User: The target is competence protein ComFB from Oceanospirillum: MLFQNVQNYYEKLVFDELVKRGFMLGYEEGYVEDIACIALNNLPCQYIRFEVDMGFFLSSEDYQLMRSQVSQALDEAILFINEKIKQPRIEHE
The starting nanobody, numbered sequentially along its chain, is: QLQLVESGGGLVQAGGSMRLSCAASRNIADDNLGWHRQAPGKQRELVAKIIDGEISYADSVKGRFTISRDNTKNTVYLQMNSLKVEDTAVYYCAAVSTRDMRKYWGQGTQVTVSS

Modelled complex:
């Protein structure tokens, strides 16, 4: 990547939601990464400079919409992976 | 960047107790934390976790193992009681950093439970 400090803000939002759902500790990394890829490919892009806090630049309403879109994209990605590509490999609780 | 180093493993008789430690190279108060284990020939499994302050355990260790952390020492612990031979494994510490957007692993510590 030519730009070391440019990132898609939806990557952060997807990661944060996966953390909140317990996926980063509870499931195999390949499964989680496949889910993240599918979700990100079904989300728009919002490129920002790394370390910018988008919470200062977005209205509360816009931020909530983005979070809702992330949640929906992850739900759909999980269903897709579980139905068509592979069985989840649970690292157990 | 985060480094995790497990310690406290070794040989213990069935029914015994052992405490594992995982020293972190920085403050981990905001990280999600887990202990995993991998027995020979088996897949790695999560045995205990702290997510947003909520603690949970795998059914196979519930009531016998206790995860905790000491944020002043940047250390996470796994207290293992009533150990069984099937608890024999390499135990790994994991931390998930929302700041770094990545998961970190320690190199593991061997626990061997003999009958």
């Amino acid at each position: 990547m030519l730009f070391q400090n440019v990132q898609n803000y939806y990557e952060k939002l997807v990661f944060d939601e996966l953390v909140k759902r317990g996926f980063m500790l509870g499931y195999e990394e390949g499964y989680v990464e496949d889910i993240a890829c599918i979700a990100l490919n079904n989300l728009p892009c919002q490129y920002i400079r790394f370390e910018v806090d988008m919470g200062f630049f977005l209205s509360s309403e816009d931020y909530q919409l983005m979070r809702s879109q992330v949640s929906q994209a992850l739900d759909e990605a999980i269903l897709f992976i579980n139905e068509k590509i592979k069985q989840p490999r649970i690292e157990h609780e | 960047q985060l480094q995790l180093v497990e310690s406290g493993g070794g040989l213990v008789q069935a029914g015994g107790s052992m405490r594992l430690s995982c020293a972190a190279s920085r403050n981990i108060a905001d990280d999600n934390l887990g202990w995993h284990r991998q027995a020979p020939g088996k897949q790695r499994e999560l045995v205990a976790k702290i997510i947003d302050g909520e603690i949970s355990y795998a059914d196979s260790v519930k009531g016998r193992f206790t995860i905790s952390r000491d944020n002043t020492k940047n250390t996470v612990y796994l207290q293992m009681n009533s150990l069984k031979v099937e608890d024999t494994a390499v135990y790994y510490c994991a931390a998930v950093s929302t700041r770094d957007m990545r998961k970190y692993w320690g190199q593991g510590t061997q626990v061997t439970v003999s009958s």

Advisor: Every structure and change in binding here is predicted, not measured.

User: L33S+A94Y+R102V in the binder: good idea or bad idea?

Advisor: Bad idea; predicted binding drops sharply. Originally, L33 and A94 graze the target's L25, and R102 grazes its F15. The mutant cannot be placed reliably on the target, and no single mutation can be blamed.

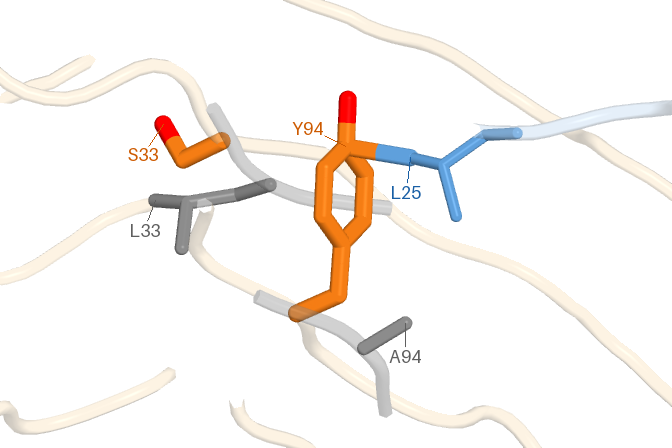
A94Y+L33S beside target L25, with old side chains gray, new ones orange and target residues blue. The close-ups each come from a single predicted structure, whose polar contacts are dashed; some don't hold up in repeat predictions, and the text doesn't count them.

User: How would binding shift if the starting design took on M101L?

Advisor: It is predicted to weaken. M101, in CDR3, rests against the target's E11, K12 and F15, while leucine leaves the binding arrangement uncertain. A branched side chain may fit this helical surface less well than flexible methionine.

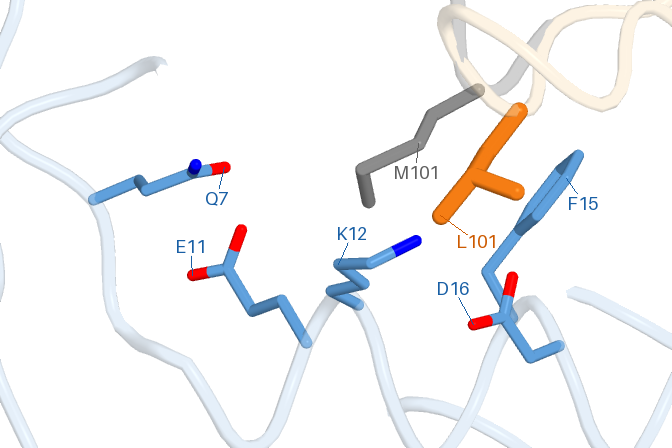
M101L laid onto the earlier design's pose, near target E11, K12 and F15.

User: Does K49H impair binding?

Advisor: No; modelled binding is left about intact. Both side chains at this CDR2 position only brush the target's L25. The binder's H36 gains packing against L25, but the starting design remains the best design so far.

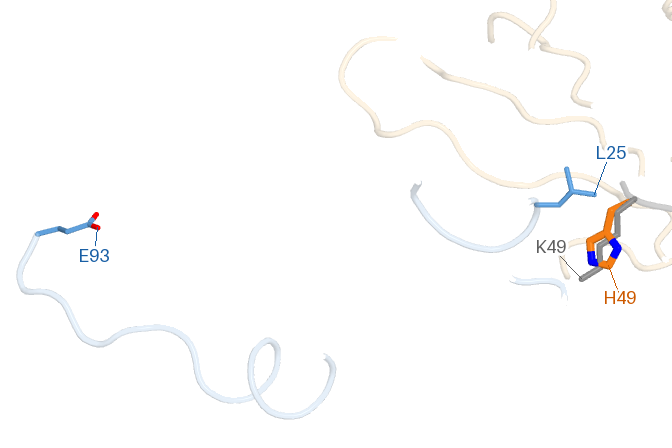
K49H with target L25 and E93.

User: True or false: A94E would boost affinity.

Advisor: False; predicted affinity falls steeply. A94, at the base of CDR3, lightly touches the target's L25, and glutamate yields no dependable complex. Both designs that enlarge this residue fare badly, suggesting limited room.

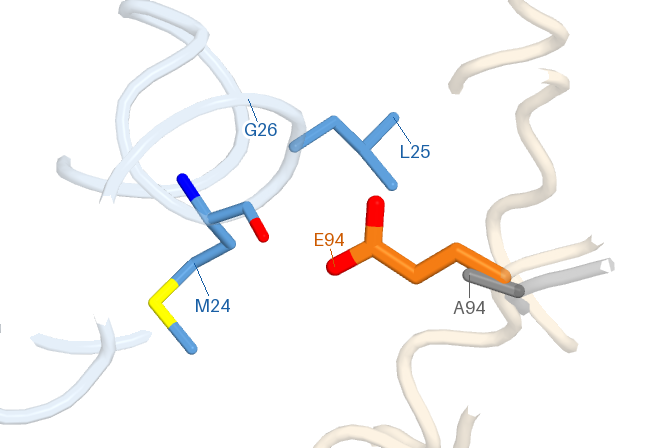
A94E beside target M24, L25 and G26.

User: Is T98V+M101S bad news for binding?

Advisor: Yes, binding is expected to weaken. T98 lies against the target's V19 and M101 against its E11, K12 and F15, but the mutant's placement is unclear. Losing methionine's long nonpolar chain may hurt, although the two mutations are not separated.

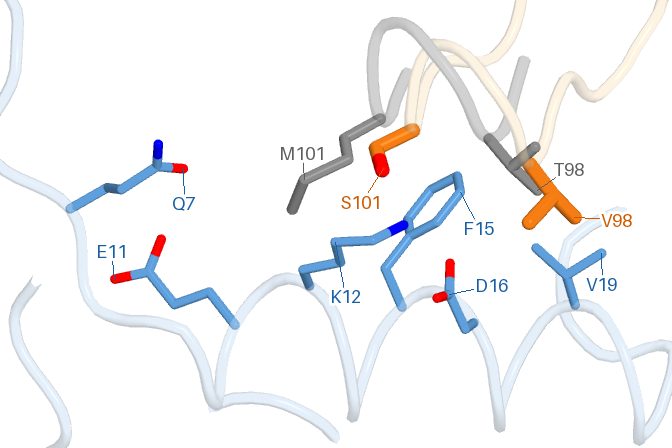
T98V+M101S near target E11, K12, F15 and V19.

User: N32V+T98Y: good idea or bad idea?

Advisor: Good idea; predicted affinity rises, making this the best design so far. In CDR1, V32 packs against the target's V19 and L25, which asparagine only skimmed. In CDR3, Y98 keeps threonine's contact with target V19, extends across D16 and K20, and forms a backbone hydrogen bond to K12.

The binder's framework residues H36 and L46 also settle against target L25, while its W105 loses a hydrogen bond to target E29. Broader coverage of the helix and nearby nonpolar surface plausibly explains the gain, but the credit belongs to the pair.

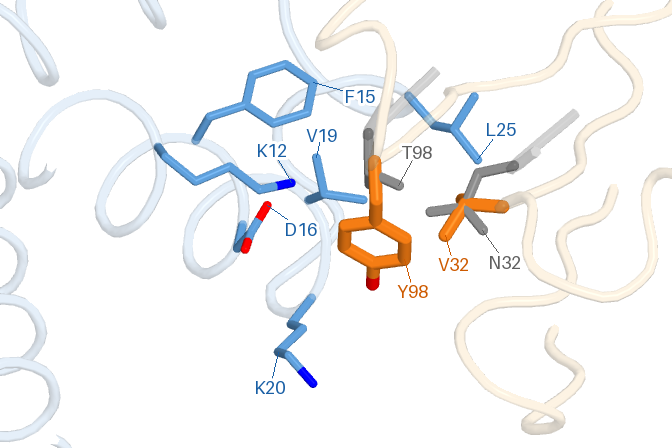
N32V+T98Y with target K12, D16, V19, K20 and L25.

User: How would binding shift if that design took on V32N+S97I?

Advisor: It is predicted to weaken greatly. N32 still meets the target's V19 but lets go of L25. The binder's H36 also loses its packing on L25, though I51 gains some. Position 97 scarcely reaches target F15 either way. Poorer nonpolar packing could matter, as could isoleucine's bulk within CDR3.

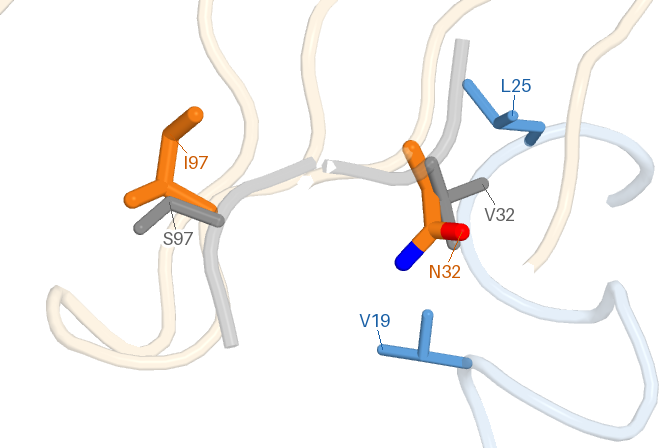
V32N+S97I with target V19 and L25.

User: Does Y98R impair binding?

Advisor: Yes, modelled binding is impaired. Arginine keeps the backbone hydrogen bond to the target's K12 but loses tyrosine's packing on D16, V19 and K20. The binder's V32 also loses its packing on target V19, and H36 its hydrogen bond to target L25. The aromatic ring seems to supply a broad surface that arginine does not, so Y98 stays.

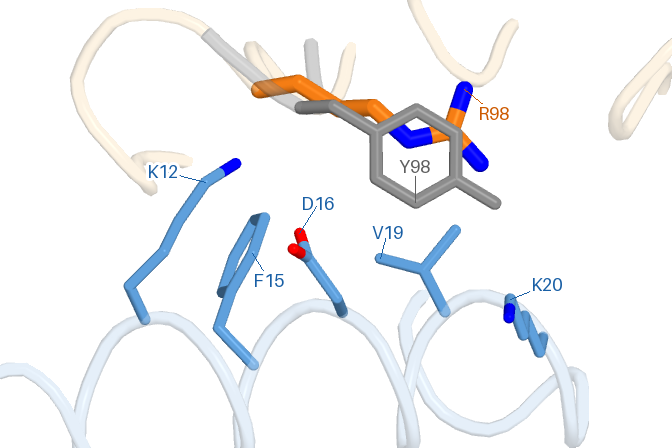
Y98R near target K12, D16, V19 and K20.

User: True or false: M101Y would boost affinity.

Advisor: False; computed affinity stays about level. Methionine leans on the target's K12 and F15, whereas tyrosine covers F15, D16 and V19 and hydrogen-bonds to D16. The binder's K49 and K103 gain contacts with target L25, but V96 loses its packing on target F15 and Y98 its bond to target K12. These changes appear to cancel, and M101 is kept.

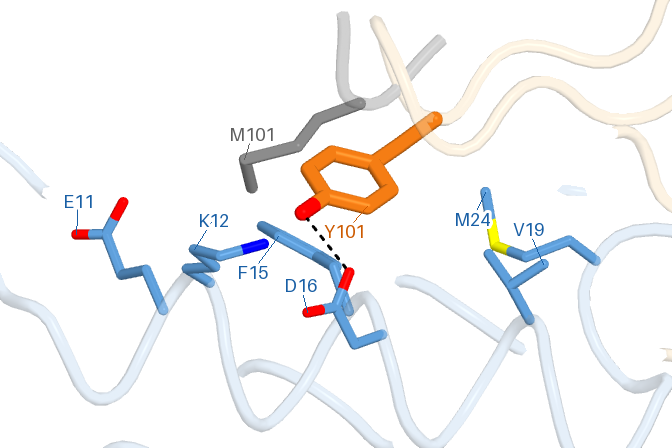
M101Y among target K12, F15, D16 and V19.

User: Is K103L bad news for binding?

Advisor: No, it is good news for predicted binding, and this becomes the best design so far. Lysine at this CDR3 position packs against the target's M24 and hydrogen-bonds to its backbone, while leucine only grazes M24 and L25. The contacts do not explain the gain; avoiding the cost of partly burying a charge is one possibility.

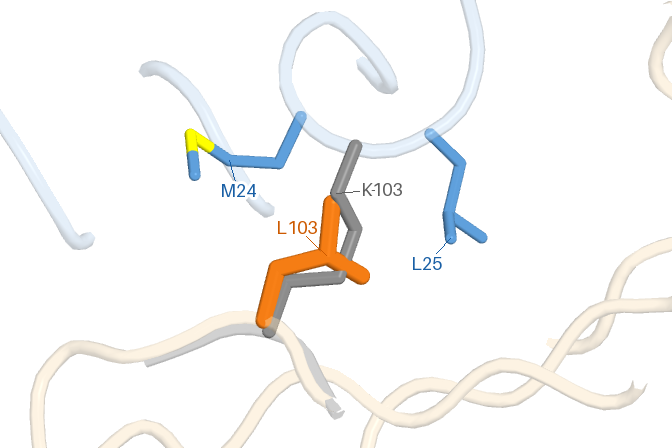
K103L beside target M24 and L25.

User: R102N on top of that: good idea or bad idea?

Advisor: Bad idea; predicted binding drops a long way. Arginine and asparagine both make only glancing contact with the target's F15, so the contacts offer no explanation. R102 stays.

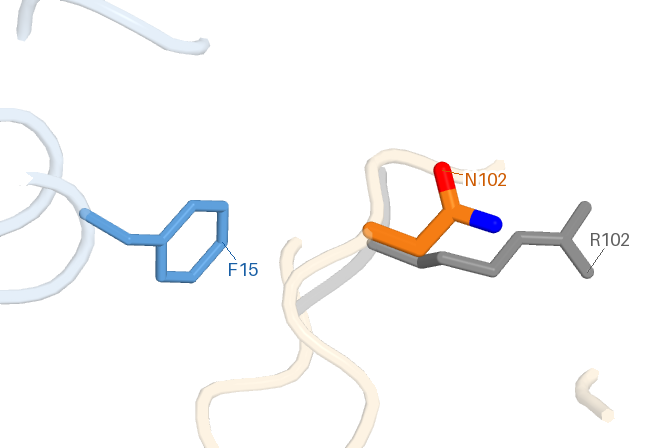
R102N near target F15.

User: How would binding shift with K49M?

Advisor: It is expected to stay much the same. Lysine skims the target's G22 and L25, and methionine packs more closely against L25. That nonpolar match brings no clear benefit, so the best design so far is unchanged.

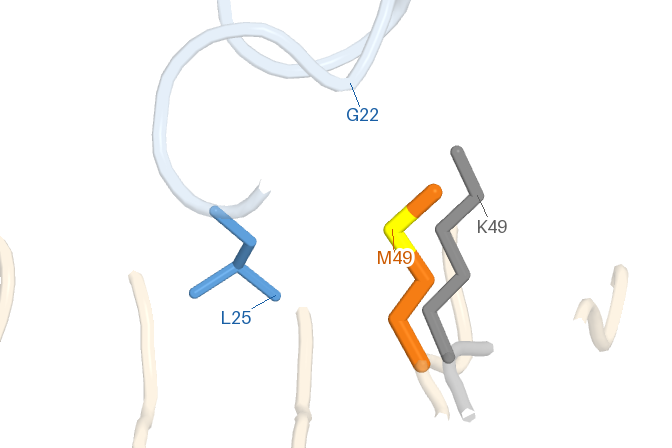
K49M beside target G22 and L25.

User: Does D31F+V32E+R99S impair binding?

Advisor: No; predicted binding is largely unchanged, and the design is not carried forward. Position 31 has no lasting target contact either way, and position 99 goes from none to brushing the target's K12. E32 retains packing on target V19, probably through its methylene groups. Positions 32 and 46 of the binder lose their packing on target L25, while I51 gains it.

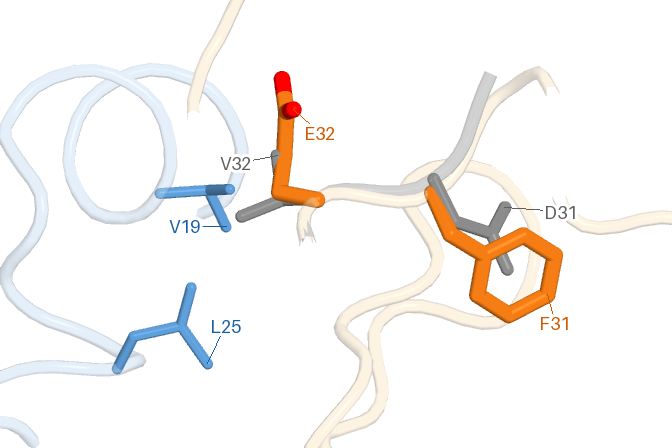
D31F+V32E with target V19 and L25.

User: True or false: D31F+K49M would boost affinity.

Advisor: False; modelled affinity holds roughly steady. M49 again turns a light touch on the target's L25 into packing, while F31, like aspartate, finds no stable partner on the target. The best design so far stands.

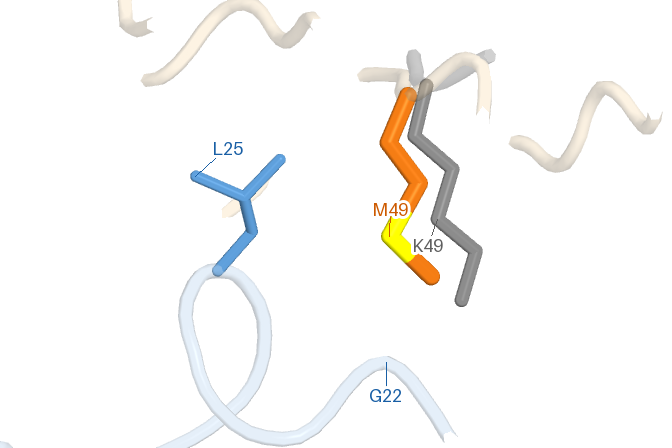
K49M with target G22 and L25.

User: Is M101Y bad news now that the binder carries L103?

Advisor: Yes, predicted binding is far weaker. Methionine's packing on the target's K12 and F15 gives way to a complex with no reliable arrangement. The same mutation is tolerated alongside K103, which gains contacts with target L25 in that design, so tyrosine may depend on the lysine's support. M101 stays.

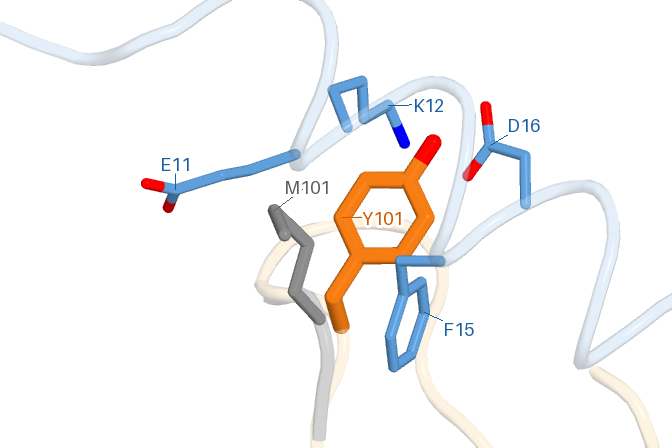
M101Y laid onto the earlier design's pose, near target E11, K12, F15 and D16.

User: V32E+K49M+D100E: good idea or bad idea?

Advisor: Good idea; predicted affinity rises, and all three are kept. M49 packs against the target's G22 and L25, which lysine only brushed. E32 keeps target V19 but gives up L25, which the binder's L46 also releases. Position 100 has no steady target contact before or after. K49M is neutral alone and V32E appears in another neutral design, so the gain belongs to the combination, and the contacts explain it only partly.

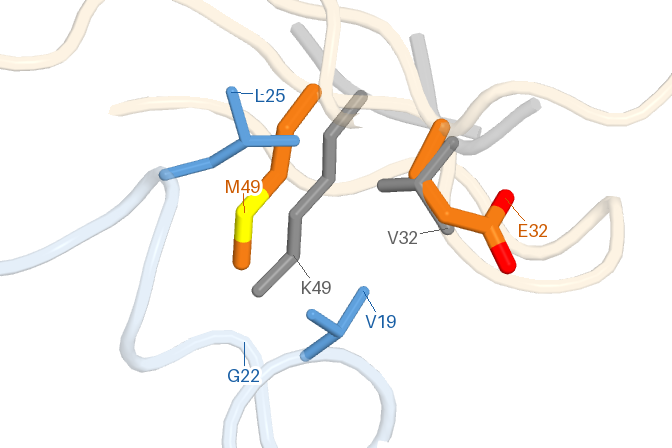
V32E+K49M with target V19, G22 and L25.

User: Which design is best overall?

Advisor: The one carrying N32E+K49M+T98Y+D100E+K103L relative to the start. It is predicted to bind far better, with a confidently modelled interface: QLQLVESGGGLVQAGGSMRLSCAASRNIADDELGWHRQAPGKQRELVAMIIDGEISYADSVKGRFTISRDNTKNTVYLQMNSLKVEDTAVYYCAAVSYREMRLYWGQGTQVTVSS

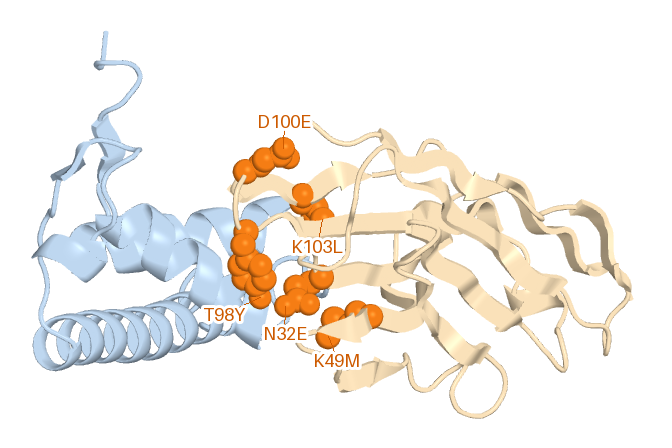
The final complex, with the target pale blue, the binder pale orange and side chains that differ from the start as orange spheres.

User: What does this target want from a binder?

Advisor: The predictions favor covering the target's helical face at K12, F15, D16, V19 and K20, along with its loop at G22 and L25. On the binder, aromatic Y98 and flexible, nonpolar M101 lie along the helix, while nonpolar V96 and I51 span helix and loop. H36 packs against target L25 and hydrogen-bonds to its backbone. M49 adds loop packing, though lysine and histidine are tolerated there, and either valine or glutamate at 32 can meet target V19.

They also favor leucine over lysine at binder position 103, and keeping R102 and a small A94, although all three make little contact. They argue against bulk or charge at 94, arginine at 98, asparagine at 102, the V32N+S97I pair, and replacing M101, notably with tyrosine once L103 is present.